# Interface mutations in a minibinder against a Bacillota DUF2262 domain-containing protein

Target sequence: MQAKGGNEDLWRASIKLFDLDNEEAMEDSLKTAYELFKNQKNWGNKIRAYAASELLDLANDWIDEVTEEMFIESLGLDTISVYPKGEFEIFFFDGDLFAGHCIIVSGNISGSLESAEIAG

Starting binder sequence: SNLTPAERKAAIEQYLKNLEAFKQIVVDQMDAQLADILKFEEDGKKRAEAAQQVKDNKPMARKIIRRMKEEVREQ

Here is the predicted structure of the unmutated complex.
């Protein structure tokens, strides 16, 4: 198997469904997860680019001379967390950009990526 | 509609194939989640409760995905 890495592997992550208080919440979350699955190449590209746009300057404070391409190639997809009402969070391993902290991108399936931050 | 009958049939078949693959991914993740709970949750009461919720959620997820497939077939 030759996984070249990059944006086509969104669904190699663990997928977790949260706040499933009832069947409607579960259906809502499953539909969001399916949309991410169905369009995973496009979503993976958007999410990684967004993380770079938000965090590249910070990465350069931690390590010298990080390019956008280096940033994106460093991200290791870990977990996709899905919530009702279209909300999701994507967790990345940081590839040593941020001393082993994770990178979290949050967004909503109806449109916008909402934040990118480091945690850990 | 802009699709011919043959194009519509092909799109429906692909959508159903994608939903089946998606179902398998969801089921596999729930199985992995259950395995993690049983292996790593040290509090017996929390372990039993969390495990039971995953066990209940799995047939519900299968039911929902089956319903999504039926809705597509009605197209």
């Amino acid at each position: 198997m030759q996984a070249k890495g990059g944006n086509e592997d969104l669904w190699r992550a663990s997928i977790k469904l949260f706040d499933l208080d009832n069947e409607e919440a579960m259906e809502d979350s499953l539909k969001t997860a399916y949309e991410l699955f169905k369009n995973q190449k496009n979503w993976g590209n958007k999410i990684r680019a967004y993380a770079a746009s938000e965090l590249l300057d910070l990465a350069n404070d931690w390590i010298d001379e990080v390019t956008e391409e280096m940033f994106i190639e460093s991200l290791g997809l870990d977990t996709i967390s899905v919530y009702p009402k279209g909300e999701f969070e994507i967790f990345f391993f940081d590839g040593d950009l941020f001393a082993g902290h994770c990178i979290i991108v949050s967004g909503n399936i109806s449109g916008s990526l909402e934040s990118a931050e480091i945690a850990g | 509609s802009n699709l011919t009958p043959a194009e519509r049939k092909a799109a429906i078949e692909q959508y159903l194939k994608n939903l089946e693959a998606f179902k398998q991914i969801v089921v596999d993740q729930m199985d992995a989640q259950l395995a993690d709970i049983l292996k790593f949750e040290e509090d017996g009461k929390k372990r039993a409760e969390a495990a039971q919720q995953v066990k209940d959620n799995k047939p519900m997820a299968r039911k929902i995905i089956r319903r999504m497939k039926e809705e597509v077939r009605e197209q």

The site on the DUF2262 protein centres on a helical surface, where target M26, L30, A33, Y34 and F37 form a hydrophobic strip bordered by charged E23, E27, K31 and K38. Target W11, in a loop, and I15, in a strand, lie alongside. The 75-residue binder covers the site with two helices.

All structures and binding outcomes here are computed, and none is measured. Below, residues belong to the binder unless identified as the target's.

Step 1. Q29S/Q33E alters helix 1, where Q29 packs against target I15 and hydrogen-bonds to its backbone, while Q33 has no lasting contact. The binder is predicted to bind better and becomes the running best. S29 keeps the same interactions and E33 adds none, so the contacts do not explain the gain.

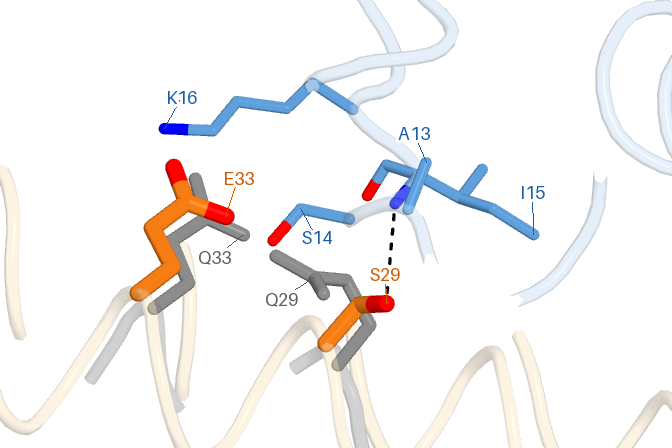
Q29S/Q33E beside target A13 to K16, with old side chains gray, new ones orange and target residues blue. Each close-up shows one of several predicted models, with close polar atoms joined by dashes; the text goes by what most predictions agree on, which may be fewer bonds.

Step 2. I64F/R67N alters helix 2, where I64 rests against target E23, M26, E27 and L30, and R67 forms salt bridges with target E23 and E27. Predicted engagement falls far below the running best. The bridges vanish, F64 shifts toward target K31, and F22 loses target L30. Lost charge pairing and crowding may both contribute.

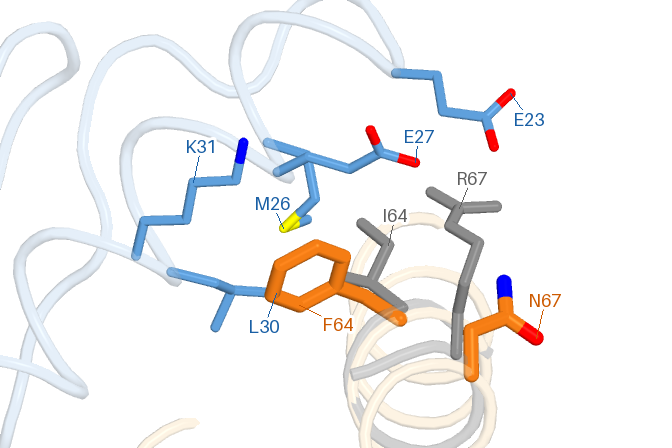
I64F/R67N with target E23, M26, E27, L30 and K31.

Step 3. N18D/F22L replaces two helix 1 neighbours of target Y34, of which F22 also meets target L30, A33 and F37. In the model, this variant sticks about as well as the running best and is not kept. L22 retains only target A33 and Y34, but D18 and A21 engage target F37 and I65 reaches target L30, perhaps compensating.

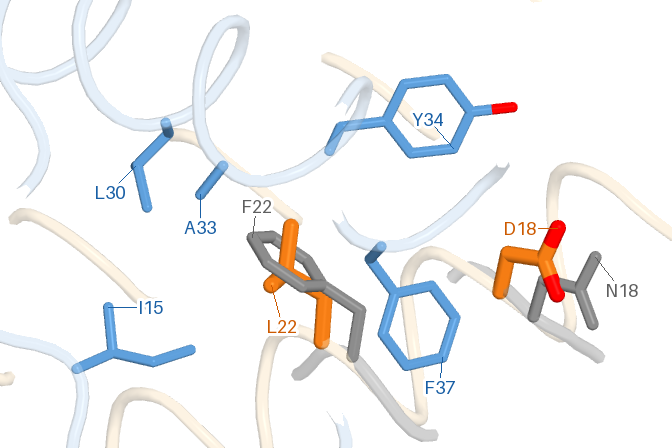
N18D/F22L with target L30, A33, Y34 and F37.

Step 4. Y15D/M68Q changes a residue on each helix: both contact target Y34, and M68 also meets target K31. The pair is computed to stabilize binding and is carried forward. D15 hydrogen-bonds to target Y34 and forms a salt bridge with target K38, while Q68 only grazes the surface. The new polar contacts are a plausible cause, though neither mutation is tested alone.

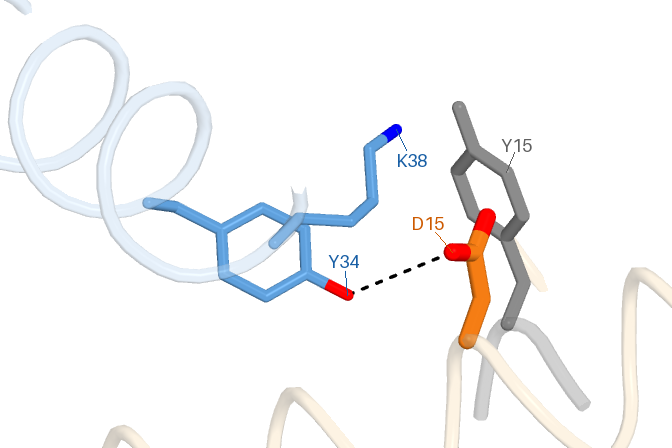
Y15D with target Y34 and K38.

Step 5. In A21M/S29L/M60W, the outgoing A21 brushes target F37, S29 bonds to the target I15 backbone, and M60 lies against target E23 and M26. The binder ends up with weaker predicted binding. M21 packs against target F37, but L29 loses the hydrogen bond and W60 leaves target M26 for target N22. Either loss could outweigh the added packing.

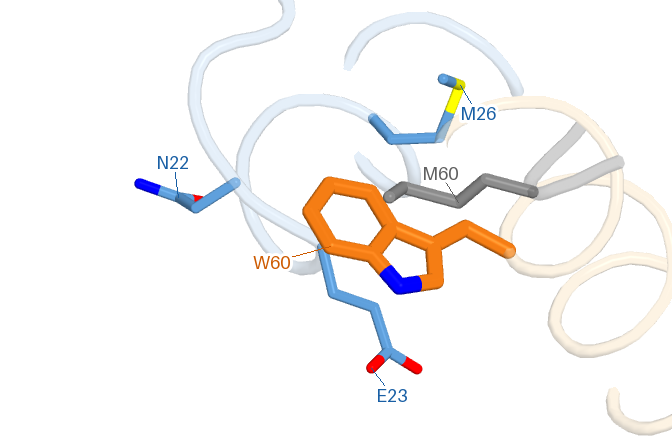
M60W with target N22, E23 and M26.

Step 6. N18Y/L19H changes two helix 1 residues that lean on target Y34. Modelled engagement is comparable to the running best, which stays in place. Y18 extends to target F37 and K38, and H19 adds a hydrogen bond to target Y34. The extra contacts bring no clear benefit, possibly because burying polar groups costs as much as it returns.

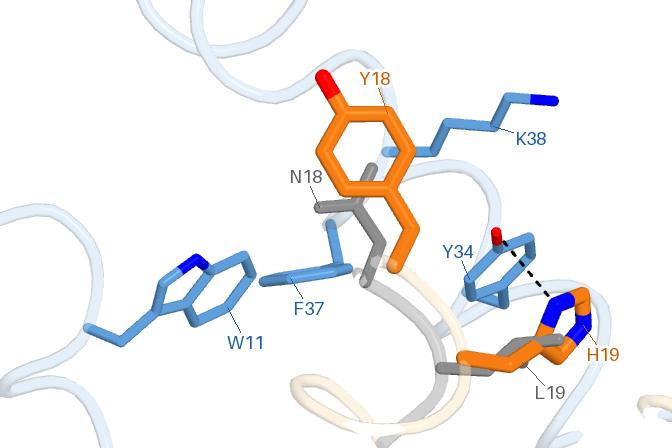
N18Y/L19H with target W11, Y34, F37 and K38.

Step 7. S29W/I64N replaces the serine bonded to target I15 and the isoleucine seated among target E23, M26, E27 and L30. The variant is expected to stick less well than the running best. W29 keeps the backbone bond and reaches target K16 and L17, whereas N64 loses target E23 and M26, and I25 loses its contact with target I15. A polar amide probably fills the isoleucine's place poorly.

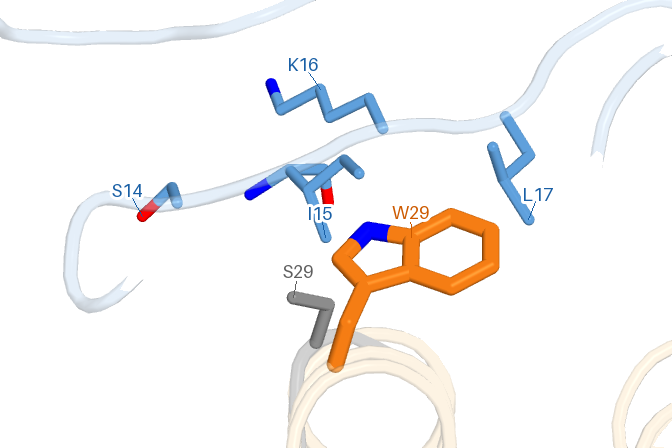
S29W with target S14, I15, K16 and L17.

Step 8. N57T/M60H changes two helix 2 residues that touch target M26, with M60 also meeting target E23. The change is predicted to destabilize binding greatly. Both new residues still contact target M26, and only the packing against target E23 is lost. Histidine may be a poor substitute for flexible, nonpolar methionine, but the contacts hardly explain so large a drop.

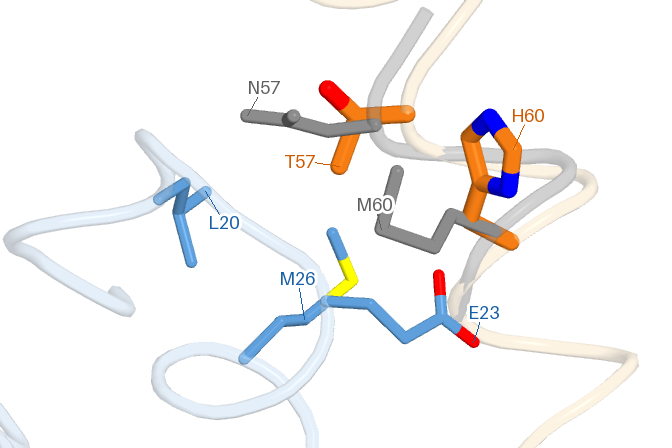
N57T/M60H with target L20, E23 and M26.

Step 9. M30L/A61V alters the margins, where M30 skims target L17 and A61 skims target M26 and L30. Predicted binding ends up about as before, and the pair is not retained. V61 packs against target M26 and L30, while the binder's L30 makes no lasting contact. The effects may be small or may cancel.

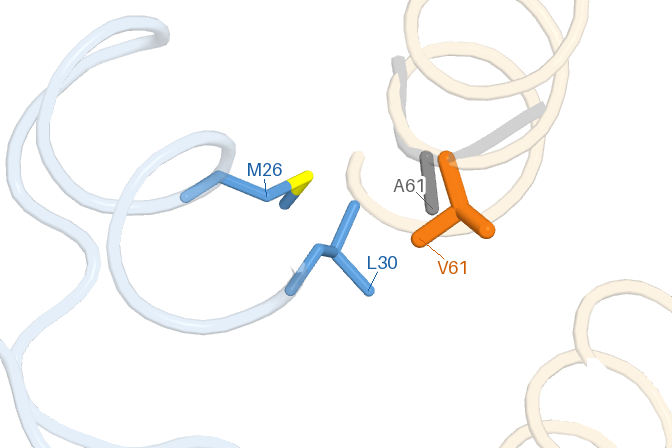
A61V with target M26 and L30.

Step 10. L19E/Q68I replaces a leucine resting on target Y34 and a glutamine lightly touching target E27 and K31. Computed engagement is sharply reduced. I68 packs against target L30, K31 and Y34, but E19 and N18 withdraw from target Y34 and F22 loses target L30. A carboxylate beside the aromatic ring may be costly, and branched I68 may unsettle the fit.

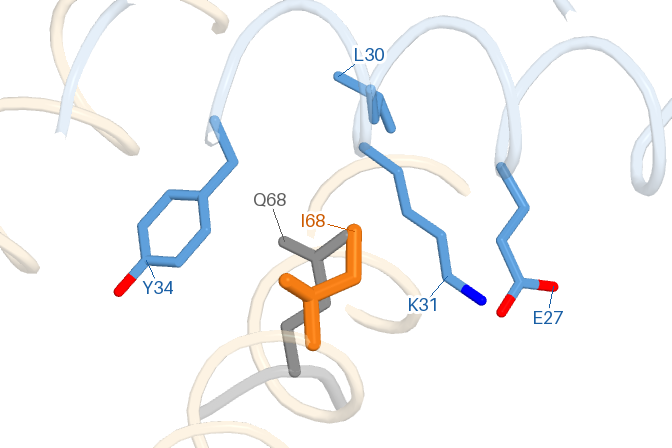
Q68I with target E27, L30, K31 and Y34.

Step 11. F22R/N57M changes the phenylalanine on the target's hydrophobic strip and the asparagine at target M26. This binder is predicted to stick far worse than the running best. No reliable bound arrangement emerges, so its contacts are unknown. Placing a charge against a nonpolar surface is a likely cause.

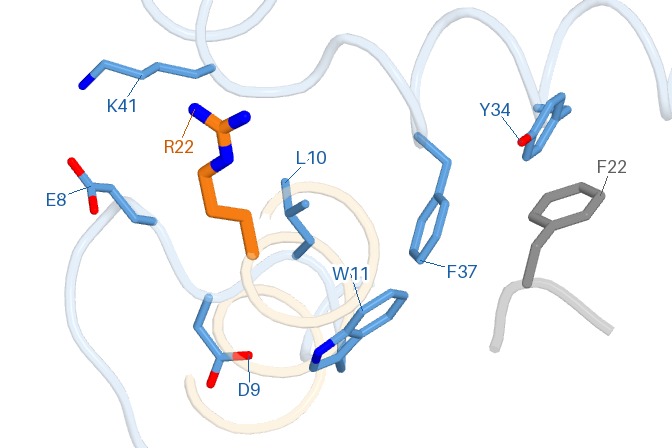
F22R overlaid on the earlier design's pose, near target W11, Y34 and F37.

Step 12. L19I/I64K changes the leucine at target Y34 and the isoleucine beside target M26 and L30. The pair is computed to be strongly destabilizing for binding, and the binder cannot be placed with confidence. Although target E23 and E27 are close, lysine probably cannot replace the hydrophobic packing of I64. L19I may contribute too.

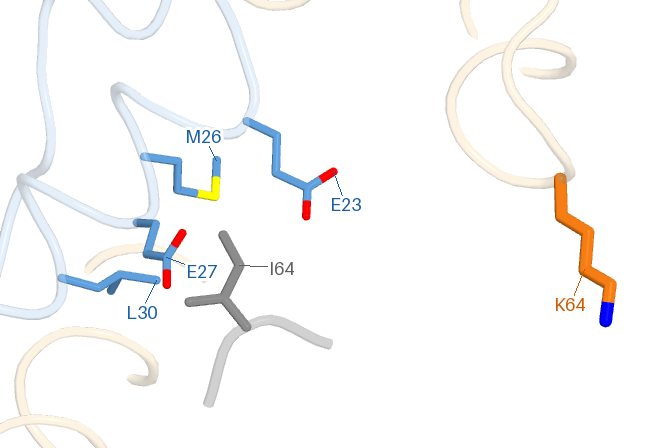
I64K overlaid on the earlier design's pose, near target E23, M26, E27 and L30.

Step 13. A21G/S29R alters the alanine near target F37 and the serine bonded to target I15. Predicted binding ends up far weaker. R29 lies against target S14 and I15 without the hydrogen bond, and G21 still scarcely reaches target F37. The missing bond and glycine's tendency to loosen helices are both plausible causes.

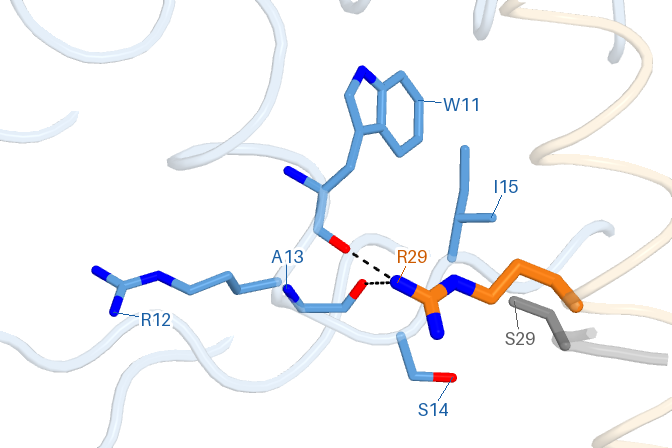
S29R with target W11 to I15.

Step 14. F22T/N57I/Q68Y changes F22 on the hydrophobic strip, N57 at target M26 and Q68 near target E27 and K31. Modelled engagement drops far below the running best. Y68 hydrogen-bonds to target E27, but T22 loses target L30 and F37, I57 moves to target L20, and R67 loses its bridge to target E23. Threonine is probably too small to cover the strip, though the effects cannot be separated.

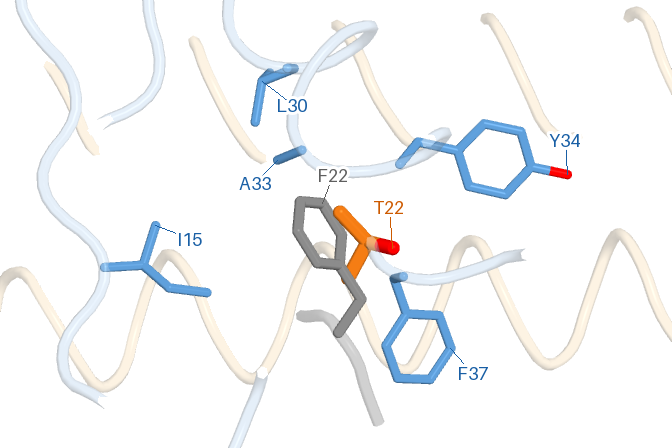
F22T with target L30, A33, Y34 and F37.

Step 15. I25F/M60L replaces I25, against target W11, I15 and F37, and M60, against target E23 and M26. The variant is expected to stick about as well as the running best and is set aside. F25 adds target A13 and S14, and L60 preserves methionine's contacts. Both positions seem to tolerate these hydrophobic exchanges.

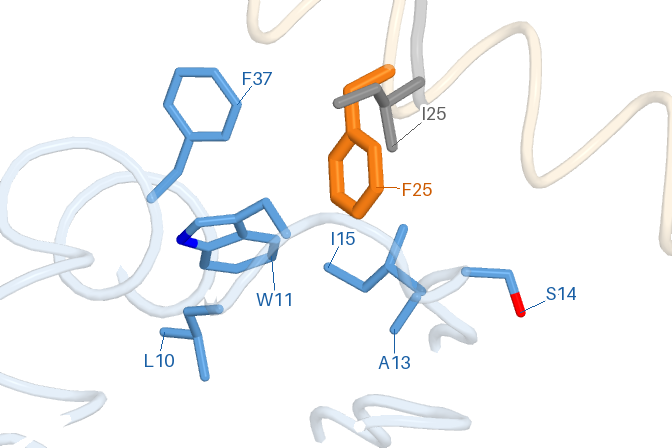
I25F with target W11, A13, S14, I15 and F37.

Step 16. In A21E/R66E/Q68M, the outgoing A21 grazes target F37, Q68 grazes target E27 and K31, and R66 has no lasting contact. The combination is predicted to stabilize binding and becomes the running best. E21 packs against target F37, the restored M68 against target K31 and Y34, and I65 against target L30, while E66 stays clear. Fuller packing may explain the gain, though the altered charge could also matter.

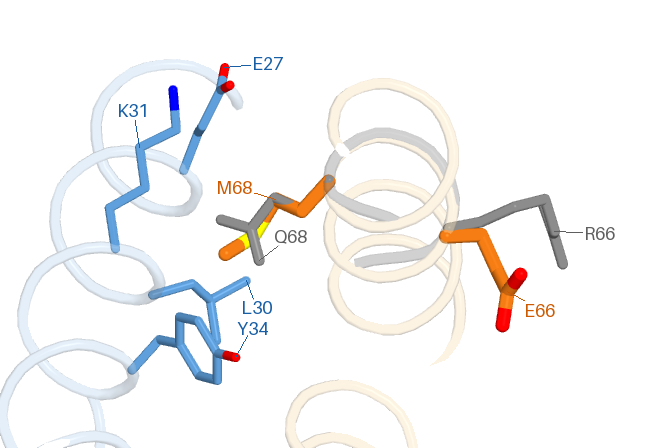
R66E/Q68M with target E27, L30, K31 and Y34.

Step 17. L19A/F22N changes two residues on target Y34, with F22 also spanning target L30, A33 and F37. The binder ends up with far weaker predicted binding and no dependable placement. A shorter side chain and a polar one probably leave too little hydrophobic surface to seat helix 1.

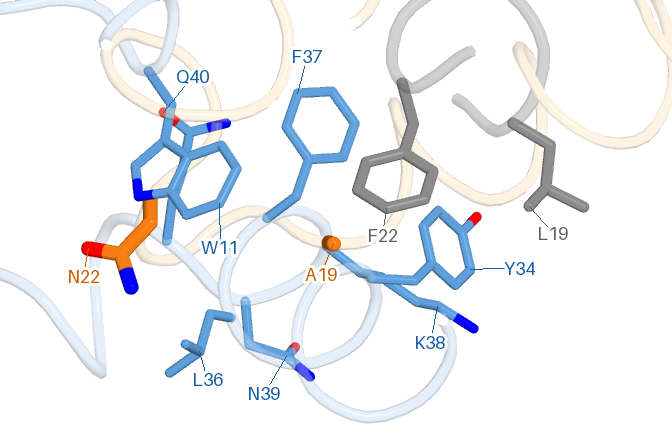
L19A/F22N overlaid on the earlier design's pose, near target W11, Y34, F37 and K38.

The best design overall comes from step 16. It carries Y15D/A21E/Q29S/Q33E/R66E and is predicted to bind far better than the start.

Final binder sequence: SNLTPAERKAAIEQDLKNLEEFKQIVVDSMDAELADILKFEEDGKKRAEAAQQVKDNKPMARKIIERMKEEVREQ

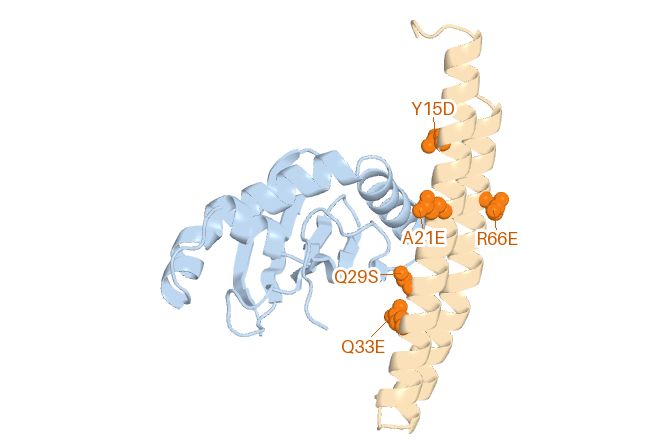
The final complex, with the target pale blue, the binder pale orange and side chains that differ from the start as orange spheres.

For this target, the predictions favor a hydrophobic centre with matched polar edges, although each preference is inferred from combined mutations. F22 and I64 appear to carry the centre around target L30. Position 22 suits a sizeable nonpolar residue, with leucine tolerated alongside N18D, and position 64 does best as isoleucine. Around them, the favored design places L19 and M68 on target Y34, I25 on target I15 and F37, and M60 on target M26. At the edges, the predictions favor aspartate at 15 for target Y34 and K38, a small hydrogen-bonding residue at 29 for the target I15 backbone, and positive K63 and R67 facing the target's E23 and E27 patch. They disfavor polar or charged residues at 22 and 64 and bulky replacements for S29, and they do not reward extra contacts made at the expense of the central packing.